# Side-chain swaps in a minibinder against human BTBD19

Target, human BTB/POZ domain-containing protein 19 (BTBD19): MEPLGLVVHGKAEPFSAALRSLVNNPRYSDVCFVVGQERQEVFAHRCLLACRCNFFQRLLGTEPGPGVPSPVVLSTVPTEAFLAVLEFLYTNSVKLYRHSVLEVLTAAVEYGLEELRELCLQFVVKVLDVDLVCEALQVAVTFGLGQLQERCVAFIEAHSQEALRTRGFLELSAAALLPLLRSDKLCVDEAELVRAARSWARVGAAVLERPVAEVAAPVVKELRLALLAPAELSALEEQNRQEPLIPVEQIVEAWKCHALRRGDEARGAPCRRRRGTLPREHHRFLDLSFK

Starting minibinder, 82 residues: EISIVFIRIWAWKHSPWVIIAWAWEQAREQAEEGYEIFIRIHGGSPDMLREILEALKELLEKAGLKVEVEIKDGTIYIDARE

The site centres on a target strand, whose V73 and S75 form backbone hydrogen bonds with the binder's first strand. Beside it, target F55, L59 and L74 offer a hydrophobic patch to binder I4 and F6. Further along, the acidic target residues E103 and E110 pair with binder R8, and a helical surface around target T142 and F143 meets binder W10, W12 and H42.

All structures and changes in binding described here come from computation, not experiment. Each step is compared with the working design, the best variant up to that point.

## 1. Positions 22 and 26

Swapping W to T at position 22 and Q to N at position 26 leaves predicted affinity about level. Both lie in the binder's first helix. W22 rests against target T76, whereas the smaller threonine finds no lasting partner, and neither amide at 26 has one. The binder shifts its pose, but the T76 contact appears dispensable. Neither swap is kept.

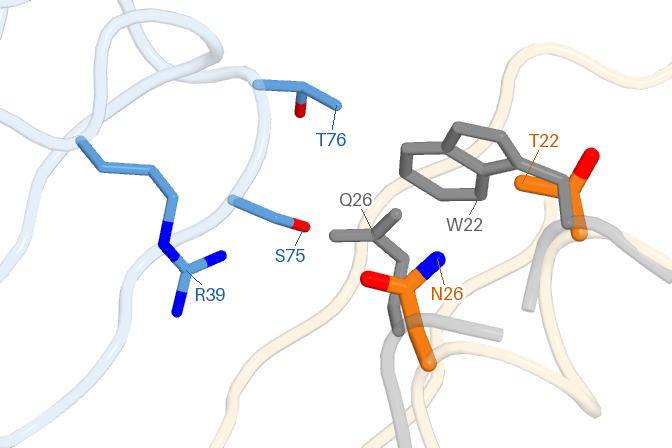
W to T at position 22 and Q to N at position 26, with old side chains in gray, new ones in orange, and target R39, S75 and T76 in blue. Only one of the repeated predictions is pictured each time, with dashes for its possible hydrogen bonds; some don't hold up in repeat predictions, and the text doesn't count them.

## 2. Positions 1 and 30

Together, E to Y at position 1 and Q to H at position 30 are predicted to make little difference to binding. The terminal glutamate only grazes target S70, while tyrosine lies along the target's P64 to S70 stretch and hydrogen-bonds to the G65 backbone. In the first helix, H30 newly reaches target V73. Binder S15, however, leaves target L208 and E209, so gains and losses may cancel. The working design is unchanged.

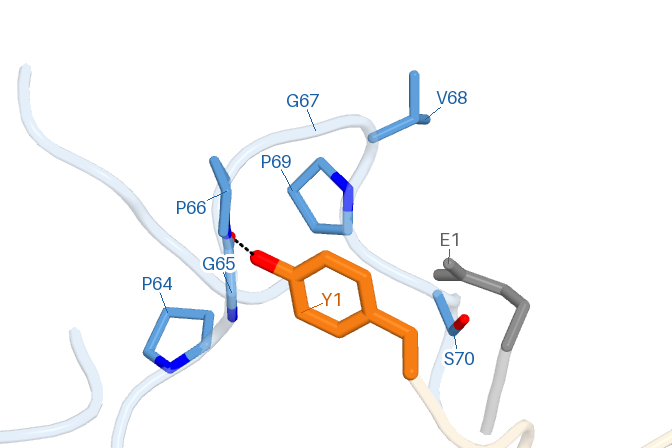
E to Y at position 1, with target P64 through S70.

## 3. Positions 3 and 30

With S to K at position 3 and Q to Y at position 30, predicted affinity rises. On the first strand, lysine lies against target P71, which serine only brushes. Y30 meets target V73 and hydrogen-bonds to target R39, where glutamine has no stable contact. Tyrosine's ring and hydroxyl plausibly suit this mixed nonpolar and polar surface, though either swap could account for the gain. Both are carried forward.

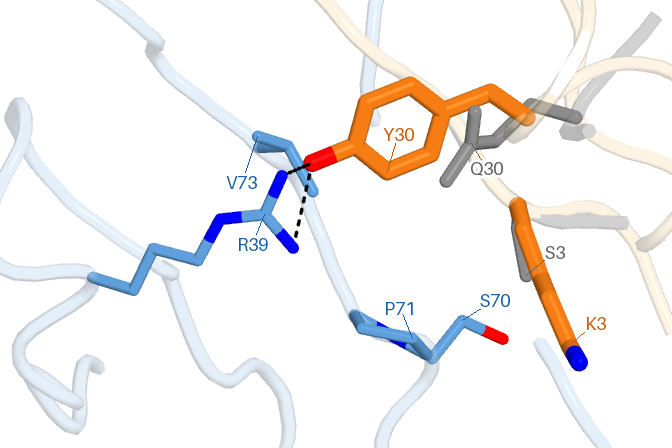
S to K at position 3 and Q to Y at position 30, with target R39, S70, P71 and V73.

## 4. Positions 6 and 38

Predicted binding holds steady after F to M at position 6 and F to M at position 38. M6 preserves the strand pairing and the contact with target L74, but trades target F55 for E110. On the second strand, F38 has no persistent contact in the working design, whereas M38 reaches target F55 and L59. One flexible hydrophobic chain may cover what the other vacates. The pair is not retained.

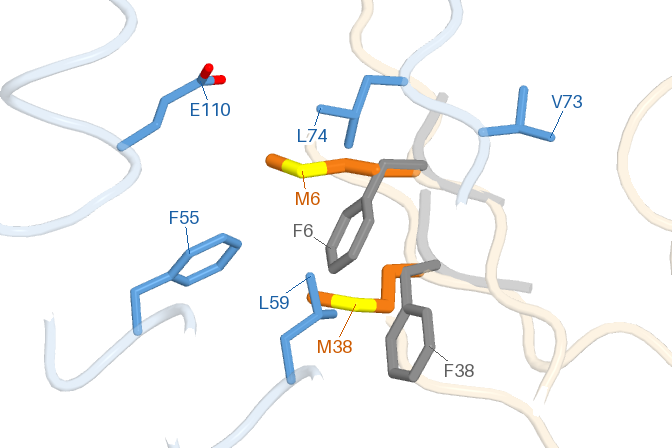
F to M at positions 6 and 38, with target F55, L59, V73, L74 and E110.

## 5. Position 38

On its own, F to M at position 38 is predicted neither to strengthen nor to weaken binding appreciably. With binder F6 in place, methionine merely skims target F55 and L59, apparently adding little over the disengaged phenylalanine. F38 stays.

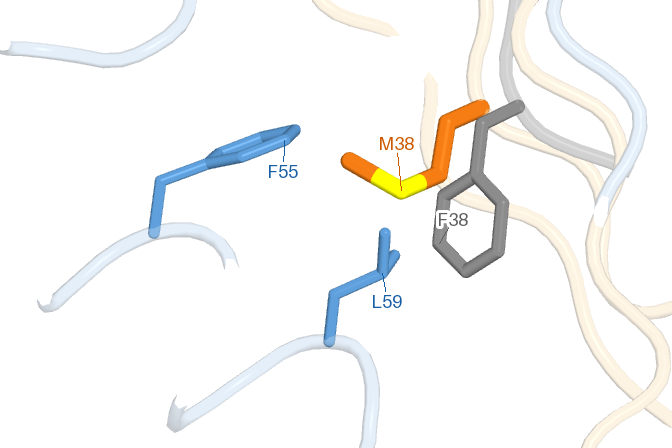
F to M at position 38, with target F55 and L59.

## 6. Positions 5 and 10

Combining V to M at position 5 with W to I at position 10 gives much the same predicted affinity. Both sit on the first strand. Methionine takes over valine's contact with target V73. Isoleucine loses tryptophan's contact with target T106 and hardly reaches F143, which suggests that the large ring is not essential here. Both swaps are set aside.

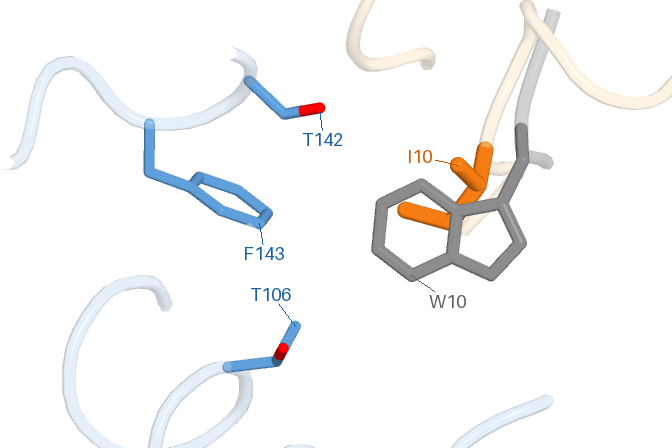
W to I at position 10, with target T106, T142 and F143.

## 7. Positions 17 and 38

Swapping W to E at position 17 and F to W at position 38 is predicted to boost binding. Neither residue at 17, in the first helix, engages the target consistently at this stage. W38 spreads across target F55, R58 and L59, which F38 does not hold. An indole can cover hydrophobic side chains and lie against an arginine, making it a plausible source of the gain, although this step does not separate the swaps. Both enter the working design.

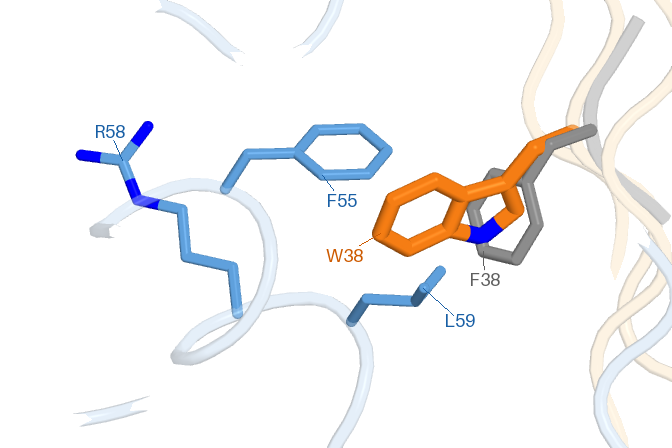
F to W at position 38, with target F55, R58 and L59.

## 8. Position 42

Predicted affinity falls sharply with H to W at position 42. This second-strand histidine hydrogen-bonds to target E110 and sits against target F143. The tryptophan variant cannot be placed reliably on the target, so its contacts are unknown. The larger ring may be unable to reproduce histidine's fit. H42 is retained.

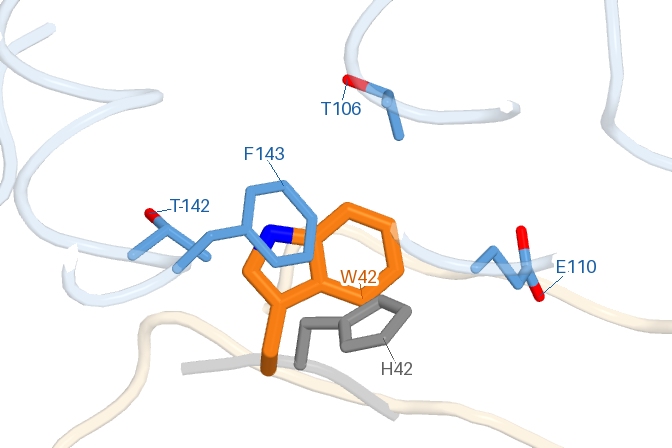
H to W at position 42, with target T106, E110, T142 and F143.

## 9. Position 42

H to N at position 42 is predicted to weaken binding greatly. Asparagine loses the hydrogen bond and makes only glancing contact with target E110, T142 and F143. Binder F6 also comes away from target F55 and L74. Since a larger aromatic and a smaller polar residue both fare badly, the site seems to favor histidine's combination of compact ring and hydrogen bonding. The swap is discarded.

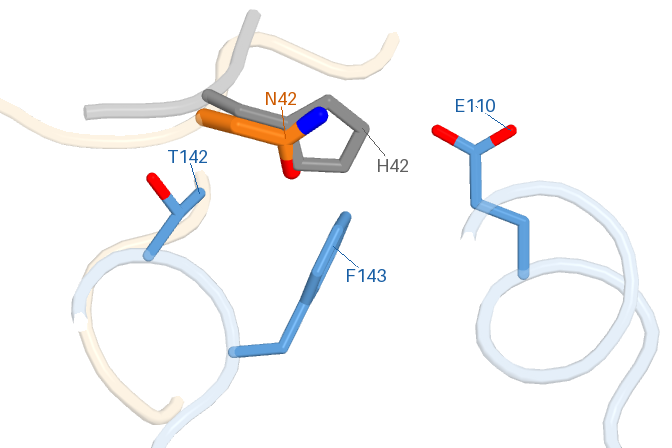
H to N at position 42, with target E110, T142 and F143.

## 10. Position 1

E to Q at position 1 is predicted to strengthen binding. The swap removes a negative charge at the binder's N-terminus. Glutamate rests against target S70, glutamine only brushes P69 and S70, and binder I2 loses target L60. These contacts do not explain the gain. Q1 is carried forward.

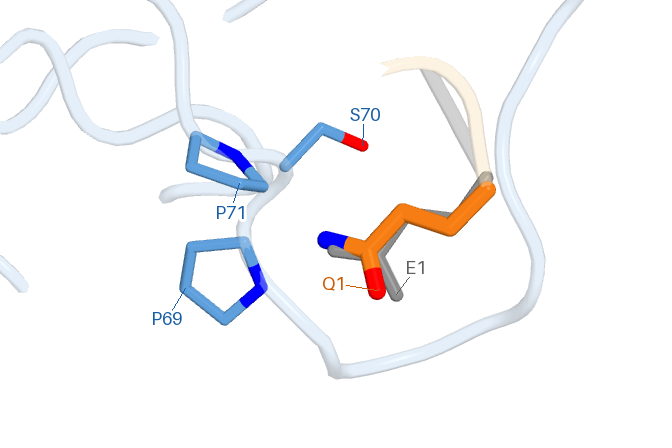
E to Q at position 1, with target P69, S70 and P71.

## 11. Position 18

After V to H at position 18, predicted affinity is essentially unchanged. Valine, in the first helix, has no regular target partner, while histidine hydrogen-bonds to E209 in a target loop. Binder R8 meanwhile loses its contact with target T76. The new bond may do little more than replace bonds to water. V18 stays.

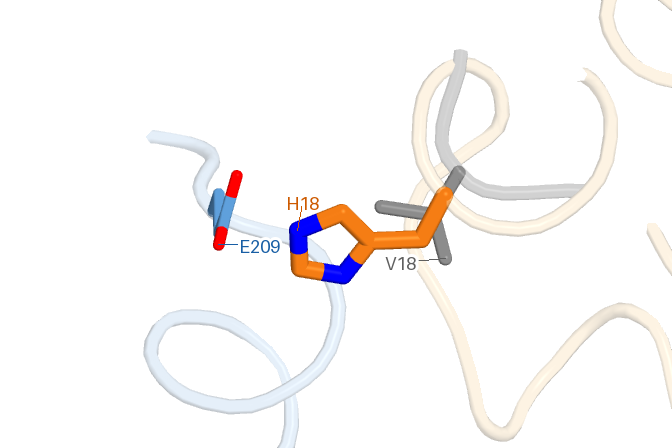
V to H at position 18, with target E209.

## 12. Position 18

Predicted affinity rises slightly with V to Q at position 18. Unlike valine, glutamine lightly touches target V207 and E209. Elsewhere, binder R40 comes close to target R58, a potentially repulsive pairing. The contacts offer no clear reason for the small advantage. Q18 joins the working design.

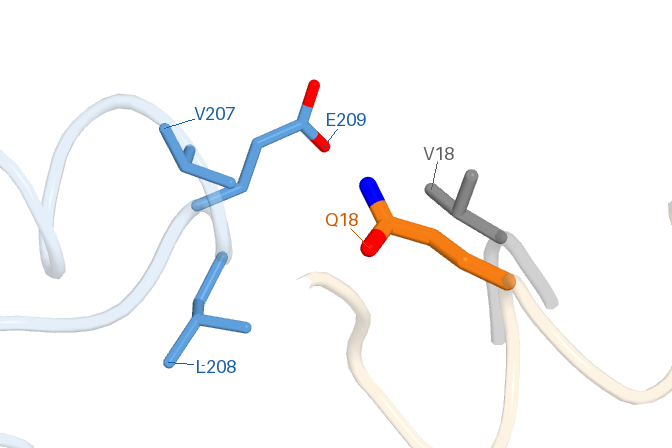
V to Q at position 18, with target V207, L208 and E209.

## 13. Position 38

W to V at position 38 is predicted to diminish binding. Valine gives up tryptophan's contacts with target F55, R58 and L59, probably because it is too short to reach them. This single swap supports a role for W38 in the gain at step 7. Taken with phenylalanine and methionine, it suggests that broad coverage matters more than hydrophobicity alone. W38 remains.

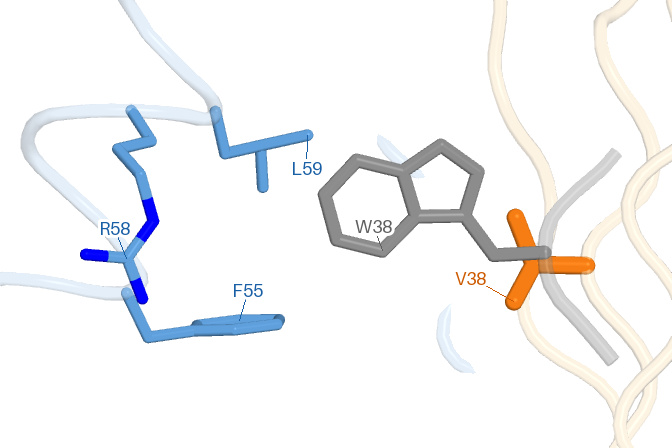
W to V at position 38, with target F55, R58 and L59.

## 14. Positions 1 and 4

Q to S at position 1 and I to V at position 4 are together predicted to strengthen binding slightly. Q1, which by now hydrogen-bonds to target S70, gives way to a serine that only grazes target G65 and S70. V4 keeps isoleucine's contact with target L59 and its backbone bond to V73, and adds a backbone bond to target P71. Longer strand pairing may help, but neither swap is tested alone. Both are kept.

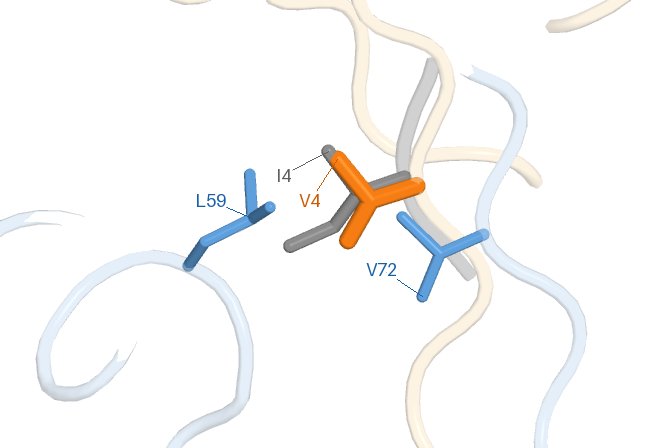
I to V at position 4, with target L59 and V72.

## The final design

The best design overall is the product of step 14: SIKVVFIRIWAWKHSPEQIIAWAWEQAREYAEEGYEIWIRIHGGSPDMLREILEALKELLEKAGLKVEVEIKDGTIYIDARE

It differs from the start at S1, K3, V4, E17, Q18, Y30 and W38. Its predicted binding is far stronger, and its interface is modelled with confidence. In this complex, binder E17 and D79 form salt bridges with target R210 and R58, respectively.

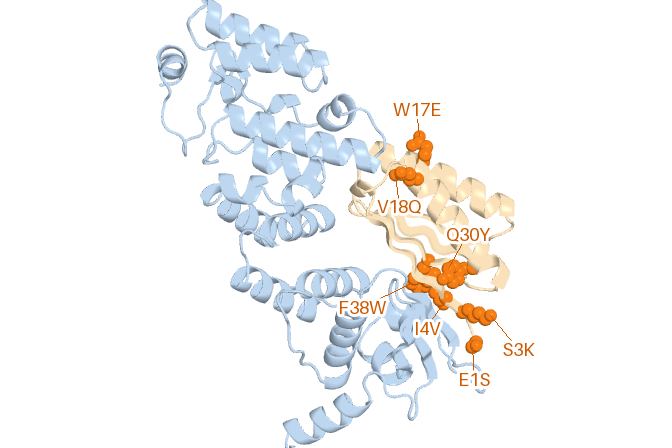
The final complex, with the target in pale blue, the binder in pale orange and side chains that differ from the start as orange spheres.

## What the target wants from a binder

The predictions favor a binder strand that pairs with the target backbone at P71, V73 and S75, with hydrophobic side chains at binder positions 4 to 6. Binder R8 complements target E103 and E110, although no swap tests it.

The clearest preferences lie on the binder's second strand: histidine at 42, bridging target E110 and F143, and tryptophan at 38, covering target F55, R58 and L59. Binder K3 and Y30 are favored as a pair. Glutamine is preferred to glutamate at position 1, with slight further gains from Q18 and from S1 together with V4. Binder positions 5, 6, 10 and 22 appear to tolerate the paired swaps tried.

The changes to avoid are tryptophan or asparagine at 42 and a short side chain such as valine at 38. Extra contacts with target loops, like those of binder Y1 or H18, do not necessarily raise predicted affinity.